The target is VapC, a bacterial ribonuclease that serves as the toxin of a toxin-antitoxin pair. The site is a largely helical surface, where aromatic and aliphatic side chains lie among glutamines and acidic residues. Nothing here has been measured: the structures and the outcomes are all predictions.

Target sequence: MGQLVMASSSIIYIDTSIFIYTVEGNPDYYSLLQPLWSKFQLGEIEIISSELILMETLVVPLRNANNALIADYEQLLLSSDMRLISISQSVLSQAATLRATTNLKTPDAIHAATALSVNCTQFITNDKAFRNVSGLPVVVLSEVLAS

The starting design is a 67-residue minibinder: QRLAELAEEFKRRLREGGFPDASPLFFRDSDGDVSVFVFGPAEDKEAVREFKERVDPSFEEKLRELQ

Computed backbone of the complex, before any changes:
């Protein structure tokens, strides 16, 4: 089993699935992601995502009236030092370009555009489609696990 | 520095309580209050939440005294 490798002062962008694996303790990926959060606690890396992640994580918990999980997501997303980048007009314009030039769906295009705007060191995802985005330093979590 | 020390103490309590794979994340909210979020494997989530509730009131009081 491989390990995530992150240099000090790295800017790590995570998409929604990575955040869900972390918060909900996914049995396949939880252990692989522990170094991410340990380094974040120590201030060794920055973790960044889009404000879109708030909507994306809350849909299912709200649908299921799972108040404990709603509280977990809101605590981590709204109260922690993690940076959530606003969906600006420039991000939306870039996301439109990405949708026009790749097969990315709208949420993924917003994540990719946001990550490009902050020049992240790594873009951690479990969706290989992000590799179609030029200049995005994609790390696919399932491939790290298998290595 | 002080948050890192509290994180290590909480990690130790989690390990001693039977949750060696759980990890705390300490942070300050916009009001300056310190909060803790505990990550854990899905299989442990319910038990870890119950453990946190038993420890959390006394730990939160200590954190508030450090404000």
């Amino acid at each position: 089993m491989g390990q995530l490798v992150m240099a000090s002062s790295s800017i790590i962008y995570i998409d929604t699935s990575i955040f869900i694996y972390t918060v909900e303790g996914n049995p396949d990926y939880y252990s692989l992601l522990q170094p991410l959060w340990s380094k974040f606690q120590l201030g060794e890396i920055e973790i960044i995502s889009s404000e879109l992640i708030l909507m994306e994580t809350l849909v299912v918990p709200l649908r299921n009236a799972n108040n404990a999980l709603i509280a977990d997501y809101e605590q981590l997303l709204l109260s922690s030092d993690m940076r959530l980048i606003s969906i600006s007009q420039s991000v939306l314009s870039q996301a439109a370009t990405l949708r026009a030039t790749t097969n990315l769906k709208t949420p993924d295009a917003i994540h990719a555009a946001t990550a490009l705007s902050v020049n992240c060191t790594q873009f951690i995802t479990n969706d290989k489609a992000f590799r179609n985005v030029s200049g995005l330093p994609v790390v696919v979590l399932s491939e790290v696990l298998a290595s | 520095q002080r948050l890192a020390e509290l994180a290590e103490e909480f990690k130790r309590r989690l390990r001693e309580g039977g949750f060696p794979d759980a990890s705390p994340l300490f942070f300050r909210d916009s009001d300056g209050d310190v909060s803790v979020f505990v990550f854990g494997p899905a299989e442990d989530k319910e038990a870890v939440r119950e453990f946190k509730e038993r420890v959390d009131p006394s730990f939160e009081e200590k954190l508030r005294e450090l404000q």

The binder presents two strands to the site. On the first, L25 lies against the target's F40 and Q41, and F27 against its Q75, S79 and S80. On the second, F37 meets the target's V23, D72 and Q75, while F39 sits among its T22, Y30, W37 and L76. A short loop leads into the binder's second helix, where K45 and R49 form salt bridges with target D72.

R28N+V36K+K52E comes out far behind the starting design in the prediction. Binder V36, on the second strand, has a backbone hydrogen bond to target Q75, whereas R28 only grazes the target and K52 has no lasting contact. The mutant cannot be placed reliably on VapC. Trading a strand-favoring valine for lysine may unsettle the sheet, but the three mutations are not separated.

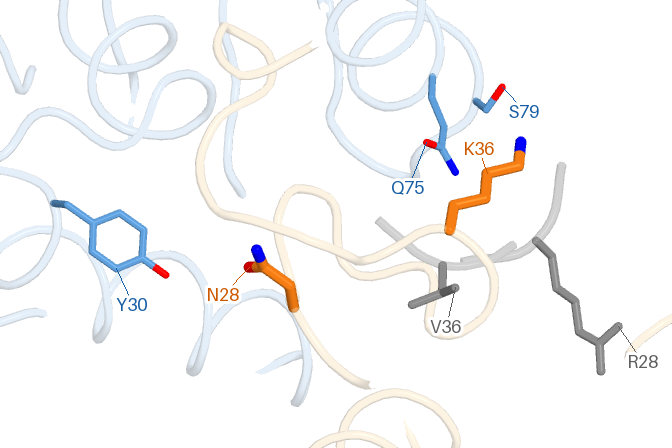
R28N and V36K, overlaid on the earlier design's pose, with old side chains in gray, new ones in orange and target Y30, Q75 and S79 in blue. Each close-up shows one of several predicted models, with close polar atoms joined by dashes; the discussion ignores those that don't recur across predictions.

A7H+F26H+R49G also comes out behind. In the starting design, A7 on the first helix rests against target Q41, the backbone of F26 hydrogen-bonds to that same glutamine, and R49 pairs with target D72. Glycine cannot make that salt bridge and tends to weaken helices, though without a dependable model of the complex this is only one possible cause.

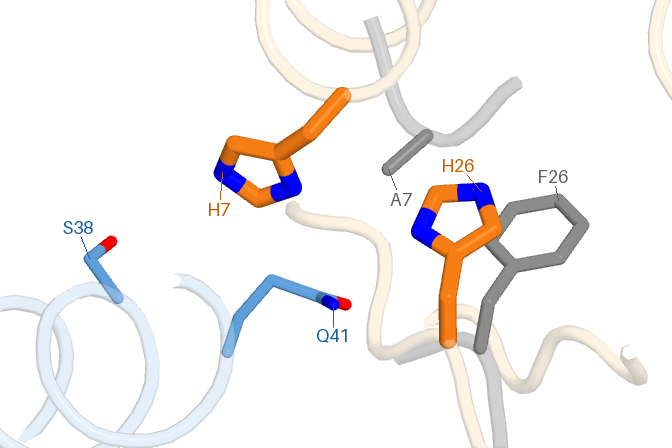
A7H and F26H beside target S38 and Q41.

The prediction puts A7T+F37I behind the starting design as well. Both mutations introduce beta-branched side chains, one in the helix facing target Q41, the other in place of the ring lying over target V23, D72 and Q75. No convincing binding mode emerges, so it is unclear which carries the cost.

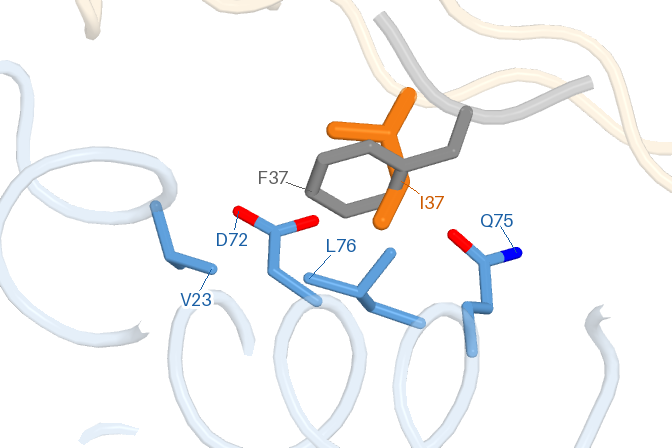
F37I with target V23, D72, Q75 and L76.

F26V, on its own, comes out ahead and becomes the running best. This first-strand position holds target Q41 through a backbone hydrogen bond, which valine keeps. The contacts therefore do not explain the gain; valine's preference for strands may help set the backbone in position.

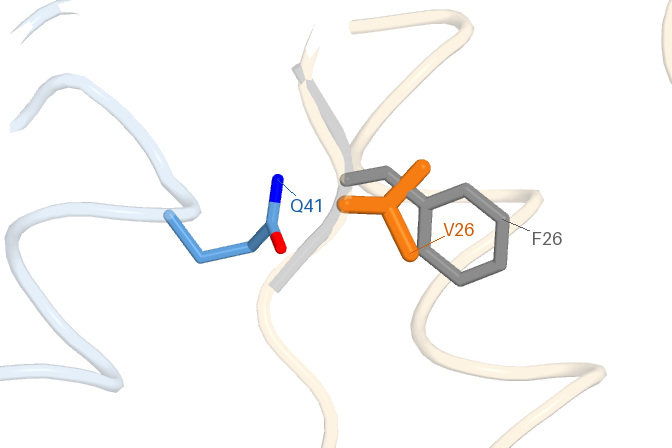
F26V next to target Q41.

V26A+F27Y+P41I falls far behind that new running best. Alanine is a poorer strand former than valine, tyrosine adds a hydroxyl to the ring facing target Q75, S79 and S80, and isoleucine replaces the rigid loop proline that leans on target Y30. Any of these could matter, and the mutant's position on the target is too uncertain to decide.

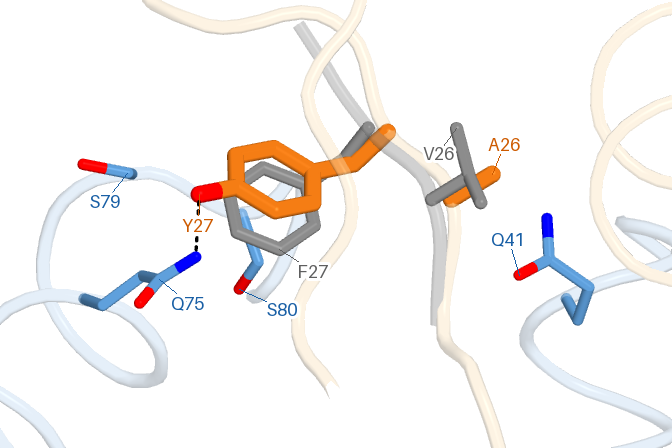
F27Y and V26A with target Q41, Q75, S79 and S80.

With L25S+F27A, the design again comes out far behind in the prediction. These are the large hydrophobic side chains that the first strand offers the target, L25 to its F40 and Q41, and F27 to the patch around its S79. Shortening both leaves no trustworthy complex, probably because too little nonpolar surface remains to be buried.

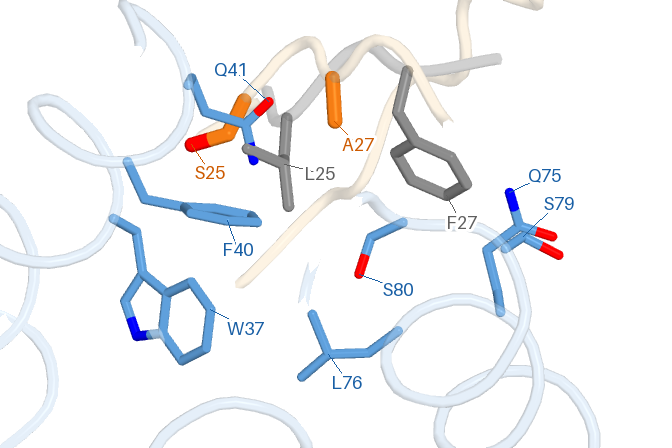
L25S and F27A opposite target W37, F40, Q41, Q75, L76, S79 and S80.

S35Q+F39L+R49E ends up behind the running best. On the second strand, Q35 only brushes target Q75, as serine did, and L39 keeps target T22 and W37 but loses Y30. E49 gives up the salt bridge to target D72 and puts a like charge near it, a plausible penalty. Elsewhere, binder L25 leaves target F40, and the backbone bond from V36 to target Q75 disappears.

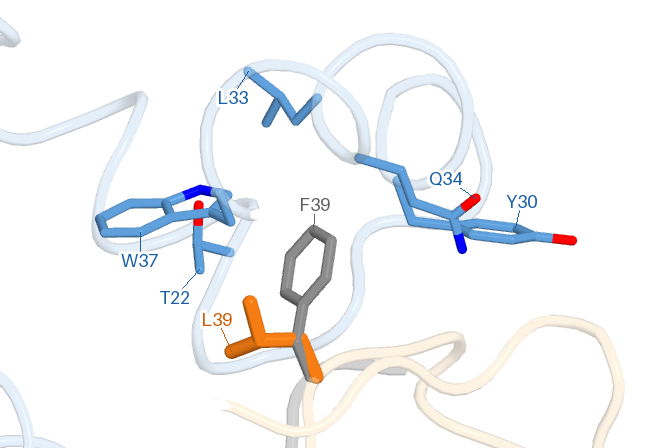
F39L among target T22, Y30, L33, Q34 and W37.

S35E+F39S+G40R comes out far behind, with no well-defined placement on the target. Serine takes away the hydrophobic bulk that binder F39 sets against target T22, Y30 and W37, while arginine puts a long, charged chain at a loop glycine close to target G25 and Y30. An emptied pocket and a crowded loop are both reasonable suspects, and the new charge at binder position 35 may contribute.

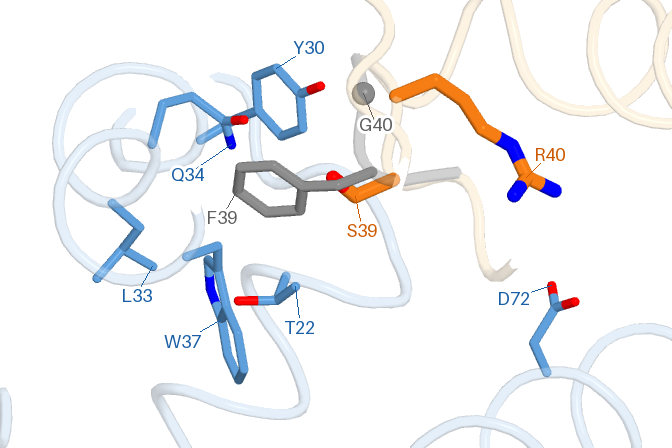
F39S and G40R with target T22, Y30, W37 and D72 among the surrounding residues.

D33L+G40A comes out far ahead in the prediction, and both mutations join F26V in the running best. Where the loop glycine only skimmed the target, A40 makes a backbone hydrogen bond to target Y30, although binder F37 loses touch with target V23. Alanine may restrict the loop to a shape suited to that bond. Position 33, on the second strand, has no persistent target contact before or after, but leucine could help the binder's own fold, so the credit belongs to the pair.

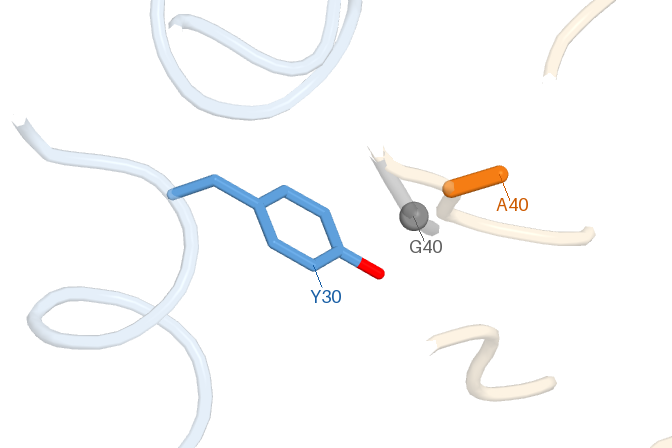
G40A beside target Y30.

F37V comes out about level with the running best and is not kept. The phenylalanine here touches target D72, Q75 and L76; valine reaches only Q75, while binder K45 picks up a contact with target E24. The aromatic ring seems dispensable at this strand position.

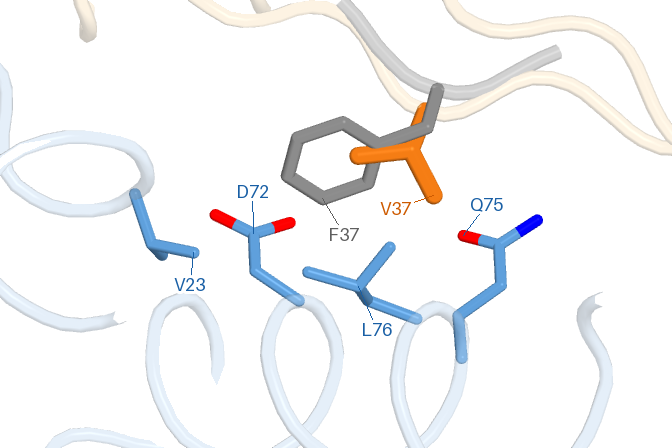
F37V facing target V23, D72, Q75 and L76.

For F27H+A40D, the prediction is far behind. Histidine makes the ring over target Q75, S79 and S80 smaller and more polar, and aspartate brings a charge to the loop residue bonded to target Y30. Both would be costly to strip of water, which may be why no credible docking is found.

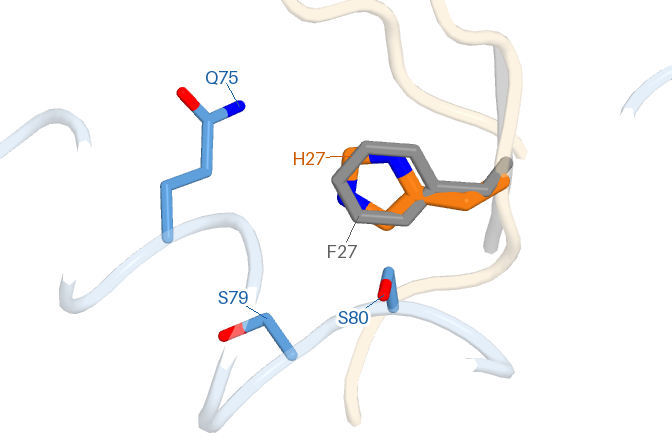
F27H, superimposed on the earlier design's pose, with target Q75, S79 and S80.

A4I+A22I+R49Q lands far behind too. I4, on the first helix, gains a real contact with target L42, and I22, in a loop, stays at the fringe near target Y30. Q49, however, loses both the salt bridge to target D72 and the arginine's contact with target A68. Backbone hydrogen bonds also vanish, from binder D21 and A40 to target Y30 and from V36 to target Q75. The added contact at the edge apparently cannot make up for these losses.

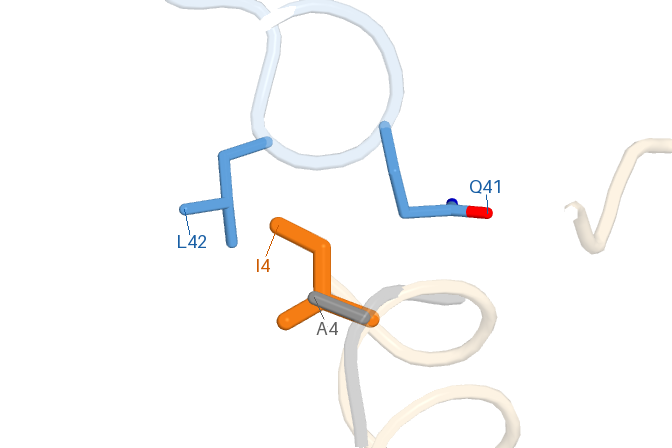
A4I near target Q41 and L42.

The single mutation A42G comes out far behind in the prediction. At the start of the second helix, A42 makes a backbone-to-backbone hydrogen bond with target G25. Glycine has the same backbone groups, yet it holds no stable contact, and the return of binder F37 to target V23 does not compensate. The likely reading is that alanine's methyl group steadies the helical conformation that presents this bond.

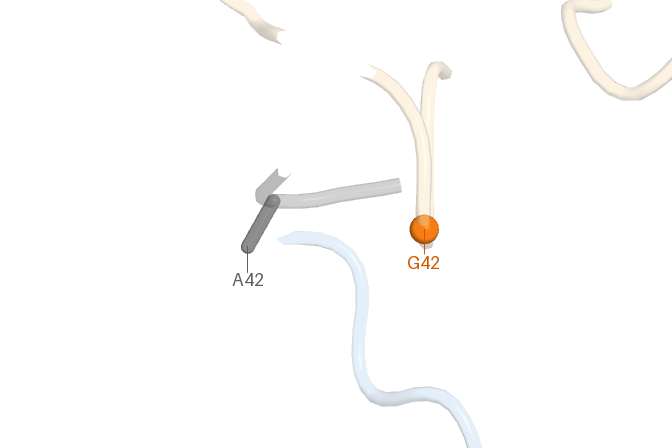
A42G, with the old binder superimposed on the new pose.

R28K makes essentially no difference, and the running best keeps its arginine. Either side chain at this first-strand position is positively charged and only just reaches target S79, so the interface has little to register.

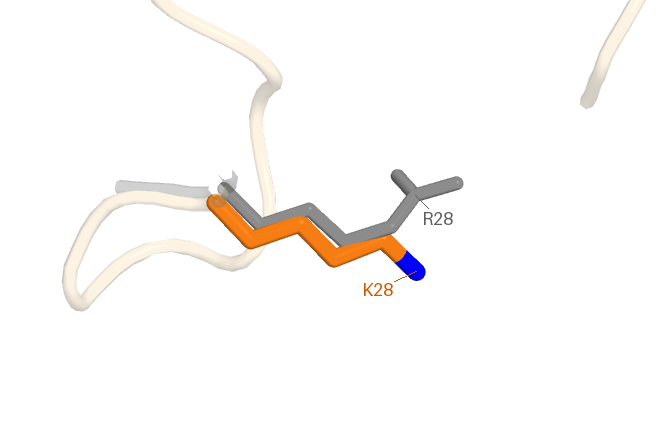
R28K, with no target residue near enough to be drawn.

A22F+F27M comes out behind. F22 remains as marginal to target Y30 as the alanine was. M27 keeps target S79 but exchanges Q75 and S80 for L76, and the neighboring contacts rearrange: binder L25 gains target W37, and the backbone of R28 bonds to target S79 and S80. Meanwhile binder F37 and F39 both lose target L76, and A40 loses its bond to target Y30. The first strand seems to gain its contacts at the expense of the second strand and the loop.

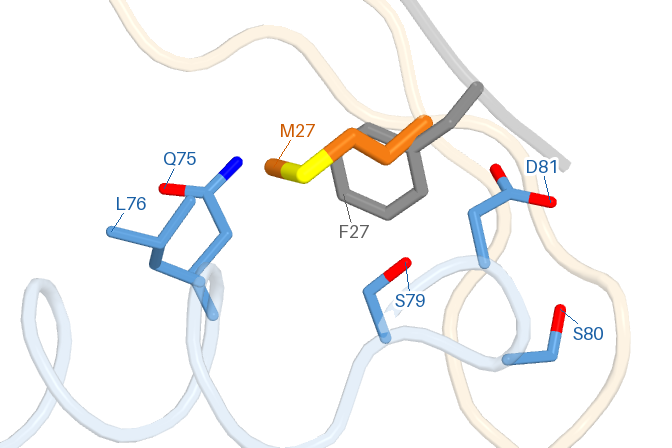
F27M with target Q75, L76, S79, S80 and D81.

P57R finishes roughly even with the running best and is not carried forward. The position lies in the third helix, and neither proline nor arginine engages the target there, consistent with the unchanged result.

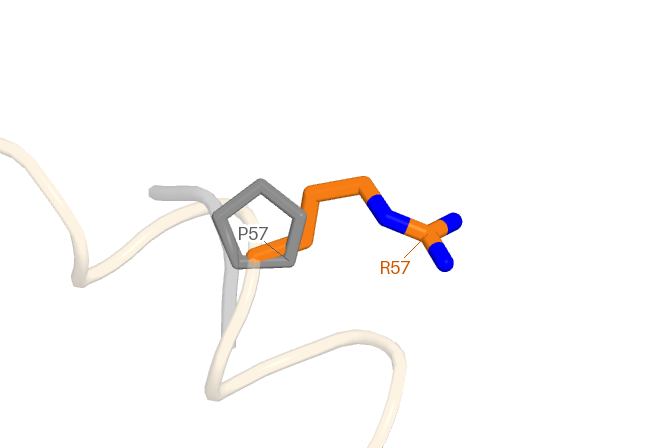
P57R, with no target residue within drawing distance.

F27A+A40M+A42K drops far behind in the prediction. It removes the ring that covers target Q75, S79 and S80, and puts long side chains on the alanines whose backbones bond to target Y30 and G25. The resulting complex is too uncertain to read, so lost packing cannot be told apart from crowding around the loop.

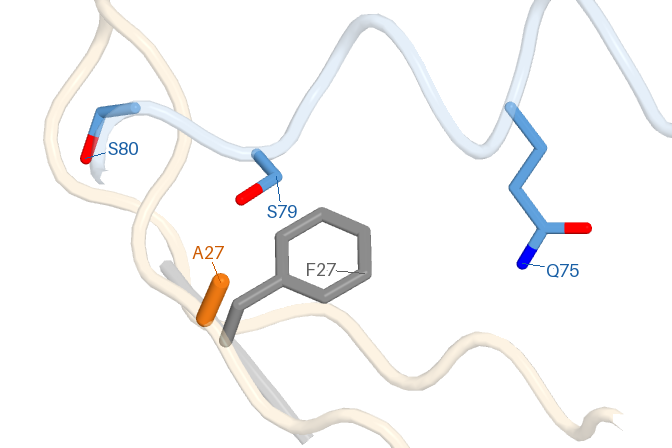
F27A opposite target Q75, S79 and S80.

S35Q+F37V+F39L comes out ahead and becomes the running best. All three mutations lie on the second strand. Q35 now hydrogen-bonds to target Q75, which serine hardly reached. V37 retains the phenylalanine's contacts with target D72, Q75 and L76, and L39 keeps target T22, Y30 and W37 and the backbone bond to Y30, letting go of L76. On the first strand, L25 moves from target F40 and Q41 to W37 and L76, and F27 also gains L76, while the bond from binder V36 to target Q75 is lost.

Smaller side chains may let the sheet settle differently against the target's helices, but no one mutation can claim the gain. F37V alone was neutral, and S35Q+F39L came out behind when accompanied by R49E, before D33L+G40A was in place. That contrast points to R49E or the earlier background as the problem there.

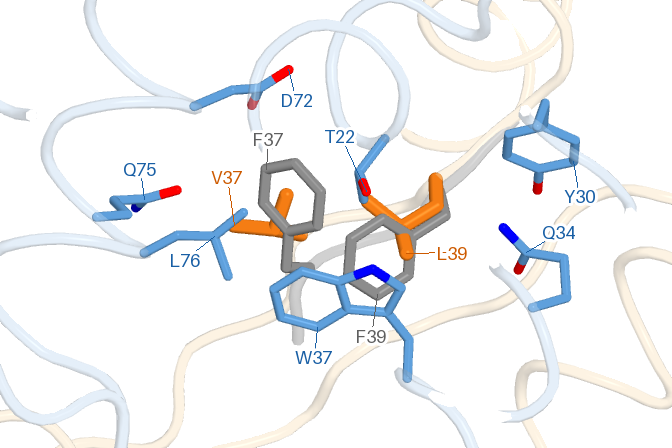
F39L and F37V with target T22, Y30, Q34, W37, D72, Q75 and L76.

This mutant is the best design overall. It carries F26V+D33L+S35Q+F37V+F39L+G40A, comes out far ahead of the starting design in the prediction, and has a confidently modelled interface.

Final sequence: QRLAELAEEFKRRLREGGFPDASPLVFRDSDGLVQVVVLAPAEDKEAVREFKERVDPSFEEKLRELQ

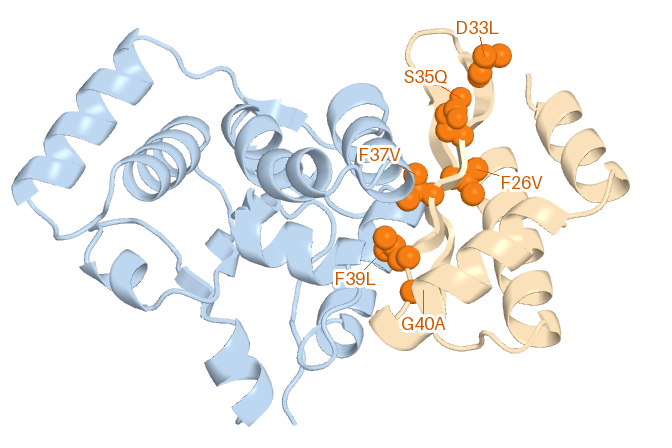
The whole final complex, with the target in pale blue, the binder in pale orange and the side chains that differ from the start as orange spheres.

Against VapC, the predictions favor a sheet with a hydrophobic face, built from binder positions 25, 27, 37 and 39 and laid over the target's Y30, W37, Q75 and L76. Leucine serves at 25 and phenylalanine at 27; every mutant that replaces F27 falls behind, though each also carries other mutations. Positions 37 and 39 need not be aromatic, since valine and leucine do well there alongside a glutamine at 35 that reaches target Q75. Valine is preferred to phenylalanine at 26, where the backbone makes the bond to target Q41.

Beyond the strands, the predictions favor alanine at binder positions 40 and 42, whose backbones bond to target Y30 and G25, with the gain at 40 seen only together with leucine at 33. They also favor keeping the positive charges of K45 and R49 beside target D72, although K45 is never varied and R49 never alone. The clearest thing to avoid is glycine at 42. The combined mutants also argue against small or polar residues on the hydrophobic face, long or charged ones at 40, and loss of the arginine at 49.